# Side-chain changes in an antibody against a Dyella DUF6881 protein

The site on this DUF6881 domain-containing protein from Dyella mixes glycine-rich loop backbone, nonpolar side chains and acidic groups. An antibody Fv must cover the nonpolar surface while compensating polar groups for the water they lose. All structures and outcomes here are computed, not measured, and real binding may differ.

Target sequence: MEYIRVLWKGVGLGYPIEILLEIGPDGYQRRKVERFADGRVALASARFAEGDTRLDETPSPSLAEIDADPEFVAQRMTRMEFERAWNDGFLTRRATS

Starting Fv: VH: QVQLQESGPGLVKPSQTLSLSCTVSGGSVSDSDYVWSWIRQYPGKGLEWIGYIYYSGYTYYNPSLKSRITISQHTSENQFSLKLNSVTVADTAVYYCARSFADNGPKGALDIWGQGTMVTVSS VL: QSVLTQPPSASGSPGQSVTISCTGTSSNIFYPNYYSWYQHHPGKAPKLIISEDSKRPSGVPDRFSGSKSGNTASLTVSGLQAEDEAEYYCSSNNPKKAYVFGGGTKLTVL

Modelled complex:
Amino acid sequence: MEYIRVLWKGVGLGYPIEILLEIGPDGYQRRKVERFADGRVALASARFAEGDTRLDETPSPSLAEIDADPEFVAQRMTRMEFERAWNDGFLTRRATS
Amino acid sequence: QVQLQESGPGLVKPSQTLSLSCTVSGGSVSDSDYVWSWIRQYPGKGLEWIGYIYYSGYTYYNPSLKSRITISQHTSENQFSLKLNSVTVADTAVYYCARSFADNGPKGALDIWGQGTMVTVSS
Amino acid sequence: QSVLTQPPSASGSPGQSVTISCTGTSSNIFYPNYYSWYQHHPGKAPKLIISEDSKRPSGVPDRFSGSKSGNTASLTVSGLQAEDEAEYYCSSNNPKKAYVFGGGTKLTVL
């Protein structure tokens, strides 16, 4: 499993300012967390997807591929950091409703 | 059916503030399903998105214009408004209000538009 | 100003098909460009006829179809009718500007 944090600079409310990826050994996304500038958080997994947040149907881009695009800043994150953000997503959704 | 209608002065002098309102009929400006946009069309040229406002009051503006724009929601009148400061002749355009679905993805489209109002900036 | 390139004009005879192209820039690696098409008769409100590259809103005739290949979106109007004479604008969703538009195509029915 690989865990990647992606920051997206200066985007509108229809696009996430932060994307967190859990990527399996096969290169496919297993879970995704998207956070928006207004505080909304959307989650996706194989079992469910919120709003327009979806797992990619093709292999995920690598950290190097993401970071090569000047619109993004990509960095590795730990599994524990990802799990915290995943679990907080449920609480944030309830708080912003 | 939902309808949008722009209103405001057709003539504005240079350096003044352009103020427009969009009245929503058959729906609510505070409906959490929708985002409310302003768009303009230059004489003989293409369209430019100006900015939008969510039901929550959050706004986002075209970066090229954002220092001069204010978009506001007026729930009691079922309206949203545009103020554009320090206008010049280059701001002469037909101004439209429009609606799109609020979602957390990039698939939105402007599904309902007003008829547009012509604004001329001239001394 | 326009980041989307459309031909300035197109024409066809009644009953024929016409395709209008719209070429944009490459998408970023997370979000493809999604294209919409608007029909605009002078003096009327613009009308959404295609969203998400190929989806028709309720009430739009099925003779209007949209597609995308790479960075090029296409609008096809089949079974051309006199009322199809209008300006047609493509747009794409944009992370920084929400929507960007083509310069428009004037469709003439001969």

H: and L: mark heavy- and light-chain residues, numbered sequentially along each chain; target residues have no prefix. Each variant is made from the running best, initially the starting Fv.

## 1. H:D103N

Judged against the running best, this variant's predicted hold on the target is neither firmer nor looser. In CDR-H3, H:D103 lies near the like-charged D52, whereas the neutral asparagine only grazes G51 and D52. The repulsion appears to cost little, and the change is not kept.

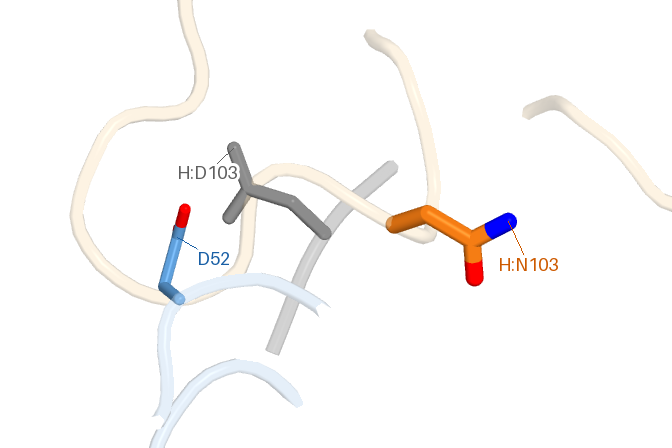
Close-up of H:D103N with target D52, showing the old side chain in gray, the new one in orange and the target in blue. Dashes in these pictures mark polar contacts in a single prediction; the description keeps to bonds found in a majority of the models.

## 2. H:Y54S + L:I29L + L:F30I

In silico, these changes should sharply lower affinity. Originally, H:Y54 rests on L13, L:I29 meets I66 and F72, and L:F30 lies against V6, I19, L21, P61, I66 and F72. The variant cannot be placed reliably on the target. Losing aromatic surface is a plausible cause, but no single change can be blamed.

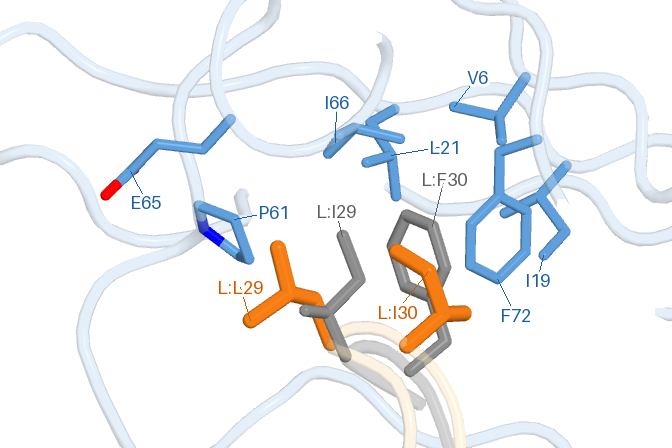
L:F30I and L:I29L with target V6, I19, L21, P61, I66 and F72.

## 3. H:N104L + L:N28S + L:I29Y

The modelled complex is likely much looser than with the running best. H:N104 hydrogen-bonds to T53 and the E50 backbone, which a leucine side chain cannot do. In CDR-L1, serine shortens L:N28 beside W8 and F72, while tyrosine adds bulk where L:I29 meets I66 and F72. No dependable binding geometry emerges, so the cause remains open.

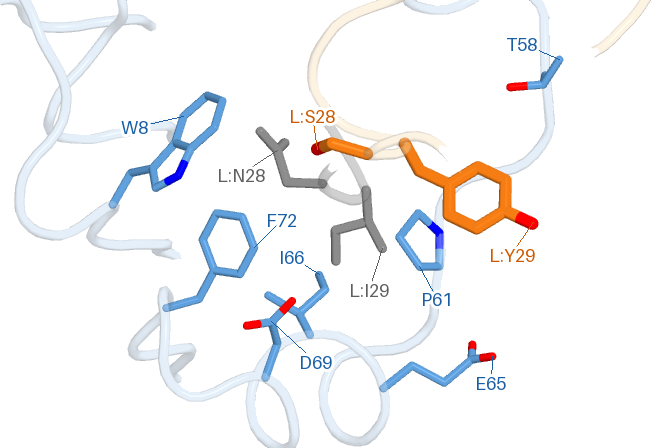
L:I29Y and L:N28S with target W8, P61, I66 and F72.

## 4. L:K96Y

This variant looks, in prediction, like a far worse binder than the running best. In CDR-L3, L:K96 hydrogen-bonds to the backbone of K9 and G10. Tyrosine keeps the K9 bond and leans on G10 and V11, while L:N28 gains a bond to E71. These contacts hardly explain so large a loss, though a rigid ring may suit this loop less than a flexible side chain.

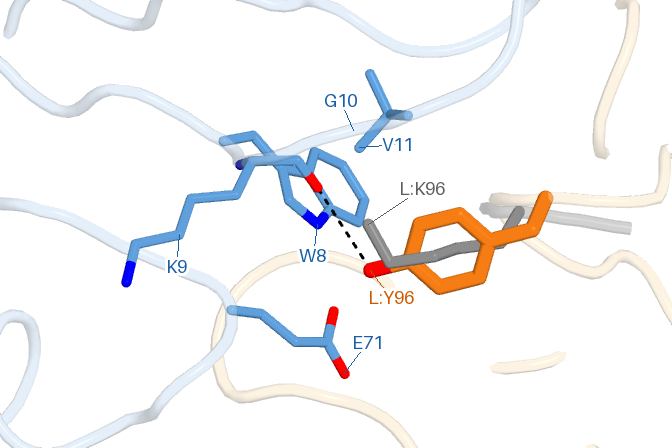
L:K96Y with target K9, G10, V11 and E71.

## 5. H:Y52M + H:G105N + H:K107N

The expected effect on affinity is strongly detrimental. H:Y52 in CDR-H2 covers L13 and hydrogen-bonds to its backbone; methionine makes no lasting contact. H:N107 gives up the lysine's contact with D52. H:N105 adds hydrogen bonds to E34 and the G14 backbone where glycine made little contact, but these evidently do not rescue the combination.

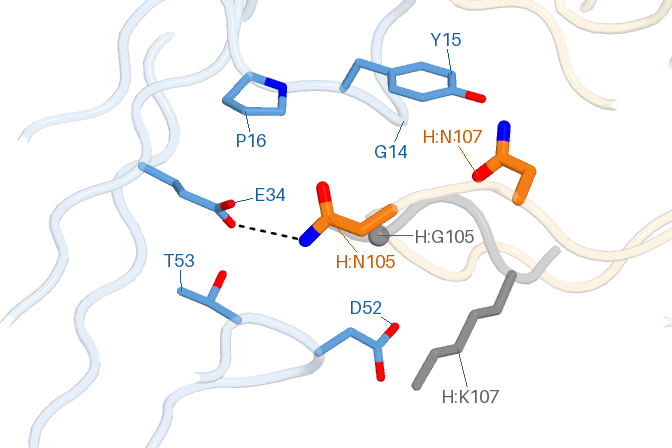
H:G105N and H:K107N with target G14, E34 and D52.

## 6. L:Y31K

This variant is predicted to engage the target more strongly than the running best does. The CDR-L1 tyrosine lies against W8, Y15 and P16 and hydrogen-bonds to E34. Lysine preserves that packing, forms salt bridges with E34 and D52, and bonds to the D52 backbone. H:K107 also gains a salt bridge to D52.

Lysine probably fits because its hydrocarbon stem covers the rings while its charged tip reaches the acids. The variant becomes the running best.

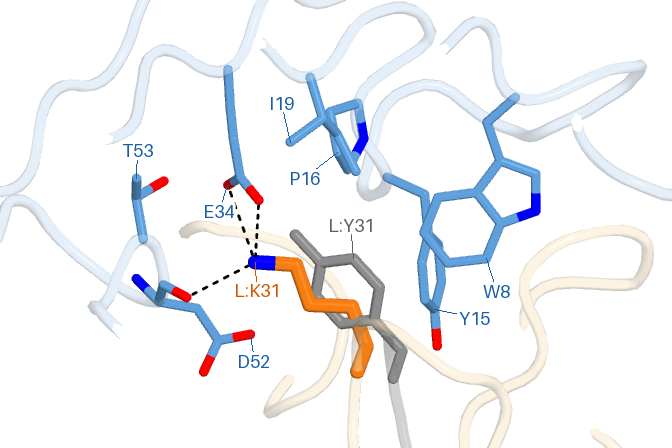
L:Y31K with target W8, Y15, P16, E34 and D52.

## 7. H:P106A + L:F30S + L:N93A

Against the new running best, the predicted hold is far looser. H:P106 contacts Y15 and D52, L:F30 sits among V6, W8, I19, I66 and F72, and L:N93 only brushes Y15. All the replacements are smaller, and the variant has no trustworthy placement. Serine seems especially ill suited to the nonpolar patch, although its effect is not isolated.

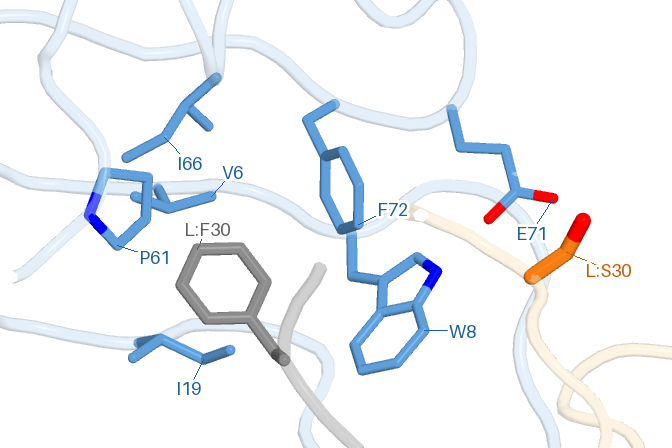
L:F30S, laid onto the earlier design's pose, with target V6, W8, I19, I66 and F72.

## 8. H:Y60F

In silico, this change should leave affinity about the same. The CDR-H2 tyrosine lies over V11 and G12 and hydrogen-bonds to the G10 backbone. Phenylalanine loses that bond but covers G10, V11 and G12, suggesting that the hydroxyl adds little. Tyrosine is retained.

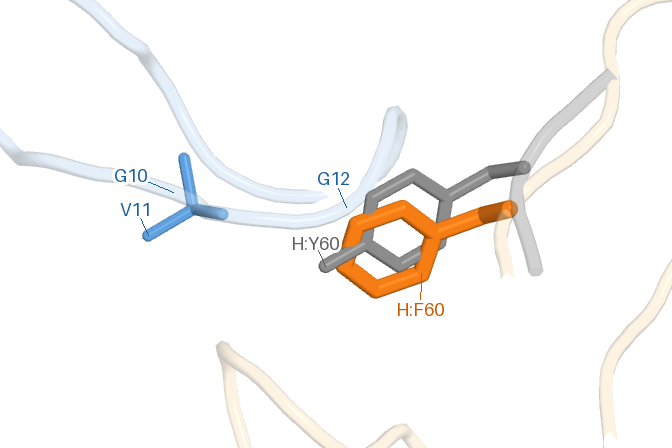
H:Y60F with target G10, V11 and G12.

## 9. H:Y58N + L:F30L + L:N93R

The modelled complex is likely far looser than with the running best. Asparagine replaces a ring resting on L13 and A37, leucine replaces the ring in the nonpolar patch, and arginine brings bulk and charge beside Y15. The variant's position on the target is uncertain, and any of these changes could contribute.

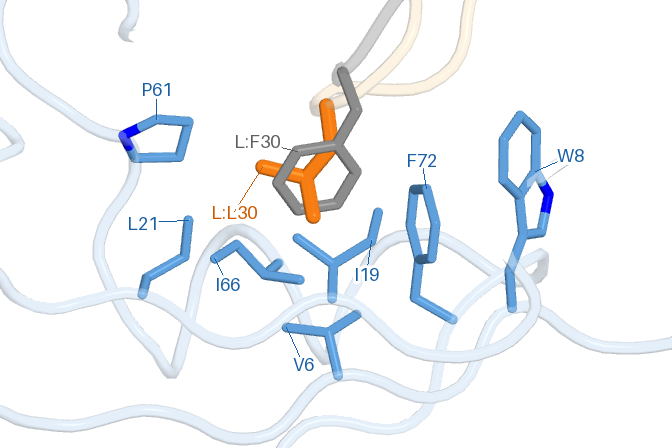
L:F30L with target V6, W8, I19, I66 and F72.

## 10. L:F30Q

By prediction, this variant looks like a much worse binder than the running best. Glutamine offers a polar amide to the patch formed by V6, W8, I19, I66 and F72, and no reliable arrangement results. This change stands alone, so it directly implicates L:F30. Together with the earlier variants, it suggests that the patch needs a broad aromatic face.

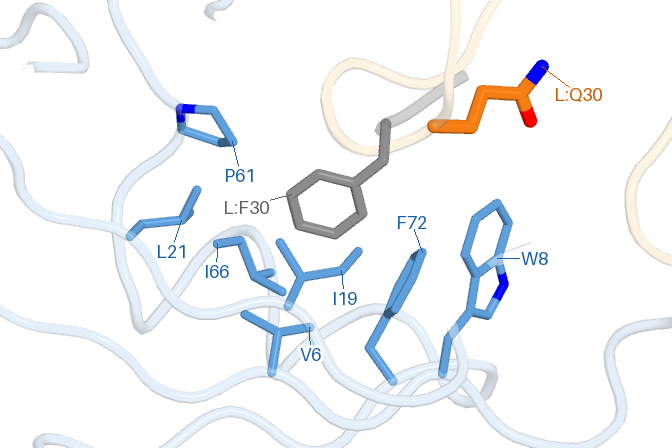
L:F30Q with target V6, W8, I19, I66 and F72.

## 11. H:A102Y

The expected effect on affinity is beneficial. The CDR-H3 alanine has no persistent contact, whereas tyrosine reaches L13, covering it and hydrogen-bonding to its backbone. H:N104 also gains contact with R40, and H:P106 with G14. The larger residue probably fills unused space beside the loop. This variant becomes the running best.

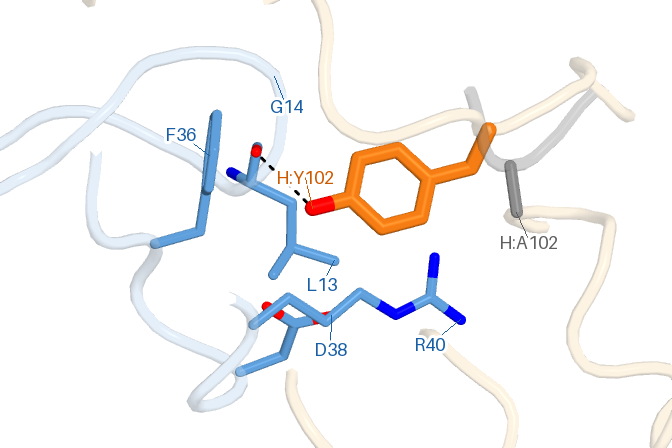
H:A102Y with target L13, G14, D38 and R40.

## 12. L:N28I + L:F30V + L:Y34R

This variant is predicted to engage the target far less strongly than the running best does. Position L:28 trades W8 for P61 and I66, L:V30 retains only W8 from the phenylalanine's patch, and L:R34 replaces a hydrogen bond to D52 with a salt bridge. The antibody shifts, and H:Y102 loses L13. Uncovering the patch may outweigh the new charge pair, but the changes are not separated.

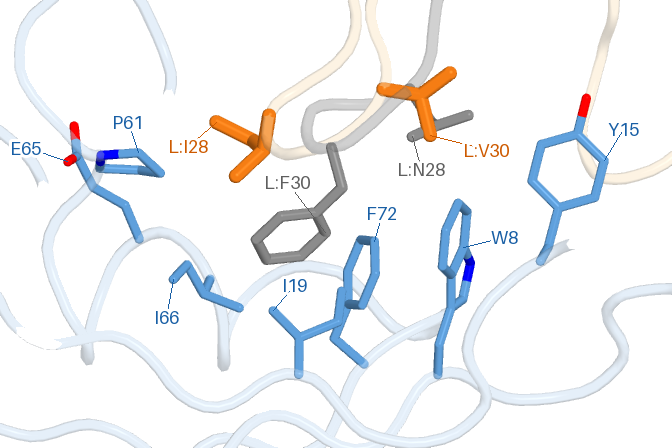
L:F30V and L:N28I with target W8, I19, P61, I66 and F72.

## 13. H:G105L + L:N28S + L:K96Q

Judged against the running best, the predicted hold is firmer. Leucine settles against L13 and G14 where glycine offered almost nothing. L:S28 still meets W8, and L:Q96 keeps the K9 backbone bond while exchanging contact with E71 for G10. H:Y102 switches its hydrogen bond from L13 to D38, and H:N104 loses R40.

Added nonpolar coverage is a plausible explanation, but credit belongs to the combination. All three changes enter the running best.

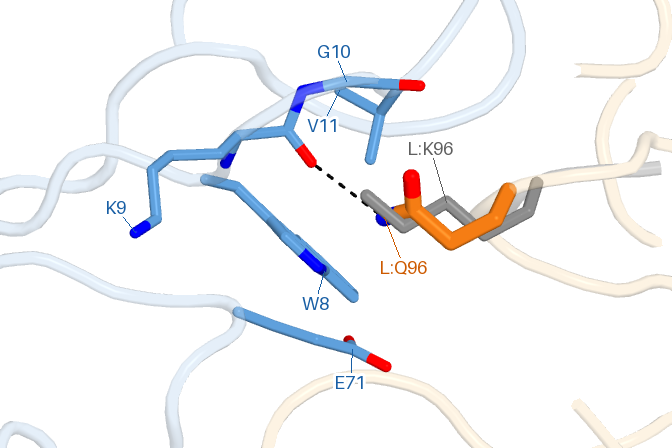
L:K96Q with target K9, G10 and E71.

## 14. H:Y52K

In silico, this change should greatly lower affinity. Tyrosine's packing and backbone bond at L13 disappear, and lysine finds no stable partner. H:Y102 also loses L13. Since methionine likewise failed to maintain contact, this position appears to need a rigid ring that presents a hydroxyl to the loop.

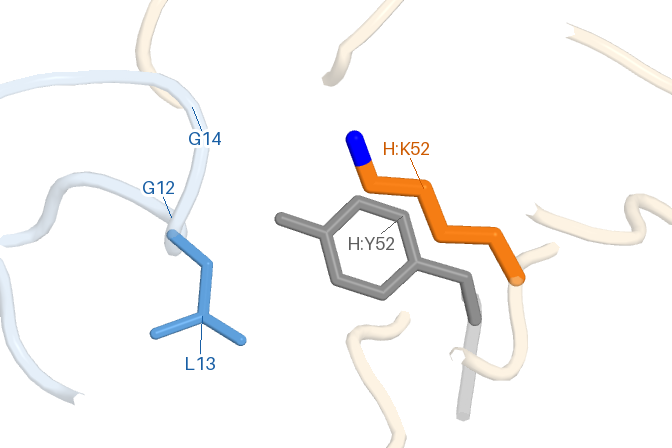
H:Y52K with target G12, L13 and G14.

## 15. H:K107R

The modelled complex is likely about as tight as with the running best. Arginine, like lysine, lies against D52 and forms a salt bridge with it, so either cation seems adequate. Lysine is retained.

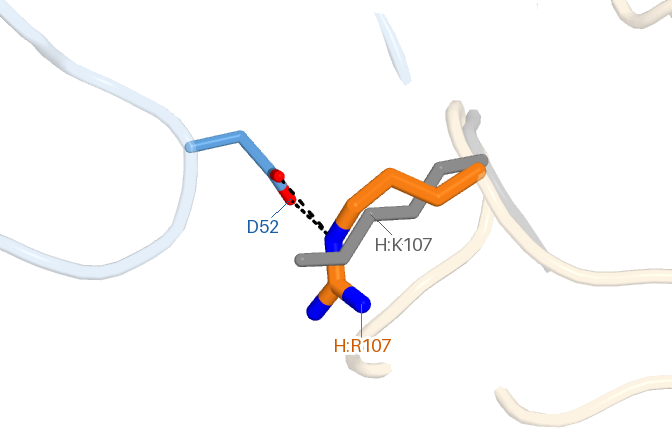
H:K107R with target D52.

## The final design and what the target favors

The overall best is variant 13, carrying H:A102Y + H:G105L + L:N28S + L:Y31K + L:K96Q. It is predicted to bind far better than the starting Fv, with a confidently modelled interface.

Final Fv: VH: QVQLQESGPGLVKPSQTLSLSCTVSGGSVSDSDYVWSWIRQYPGKGLEWIGYIYYSGYTYYNPSLKSRITISQHTSENQFSLKLNSVTVADTAVYYCARSFYDNLPKGALDIWGQGTMVTVSS VL: QSVLTQPPSASGSPGQSVTISCTGTSSSIFKPNYYSWYQHHPGKAPKLIISEDSKRPSGVPDRFSGSKSGNTASLTVSGLQAEDEAEYYCSSNNPQKAYVFGGGTKLTVL

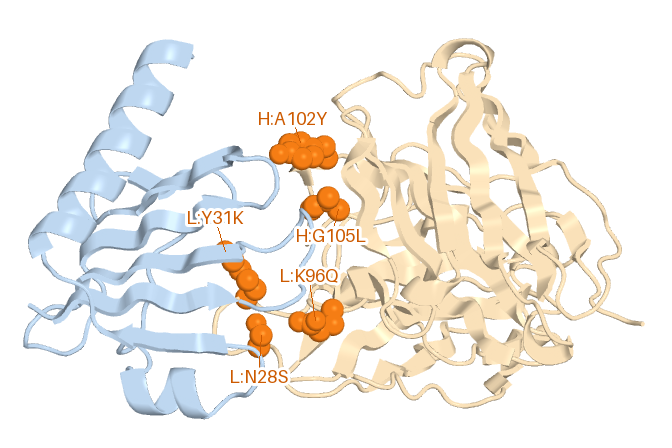
The whole final complex, with the target in pale blue, the binder in pale orange and side chains that differ from the start as orange spheres.

The predictions favor phenylalanine at L:30, flanked by L:I29, over the nonpolar patch around V6, W8, I19, I66 and F72. Near E34 and D52 they favor long cations: lysine at L:31, and lysine or arginine at H:107.

Along the loop from G10 to G14, they favor tyrosines at H:52 and H:102 and either tyrosine or phenylalanine at H:60. H:Y54, H:Y58 and H:L105 add coverage of L13, although none is tested alone. At L:96, the best designs use a flexible polar side chain that bonds to the K9 backbone.

The predictions argue against shrinking L:F30 or making it polar, replacing H:Y52 with a flexible side chain, and placing tyrosine at L:96. New hydrogen bonds or salt bridges do not appear to compensate when the main aromatic contacts are lost.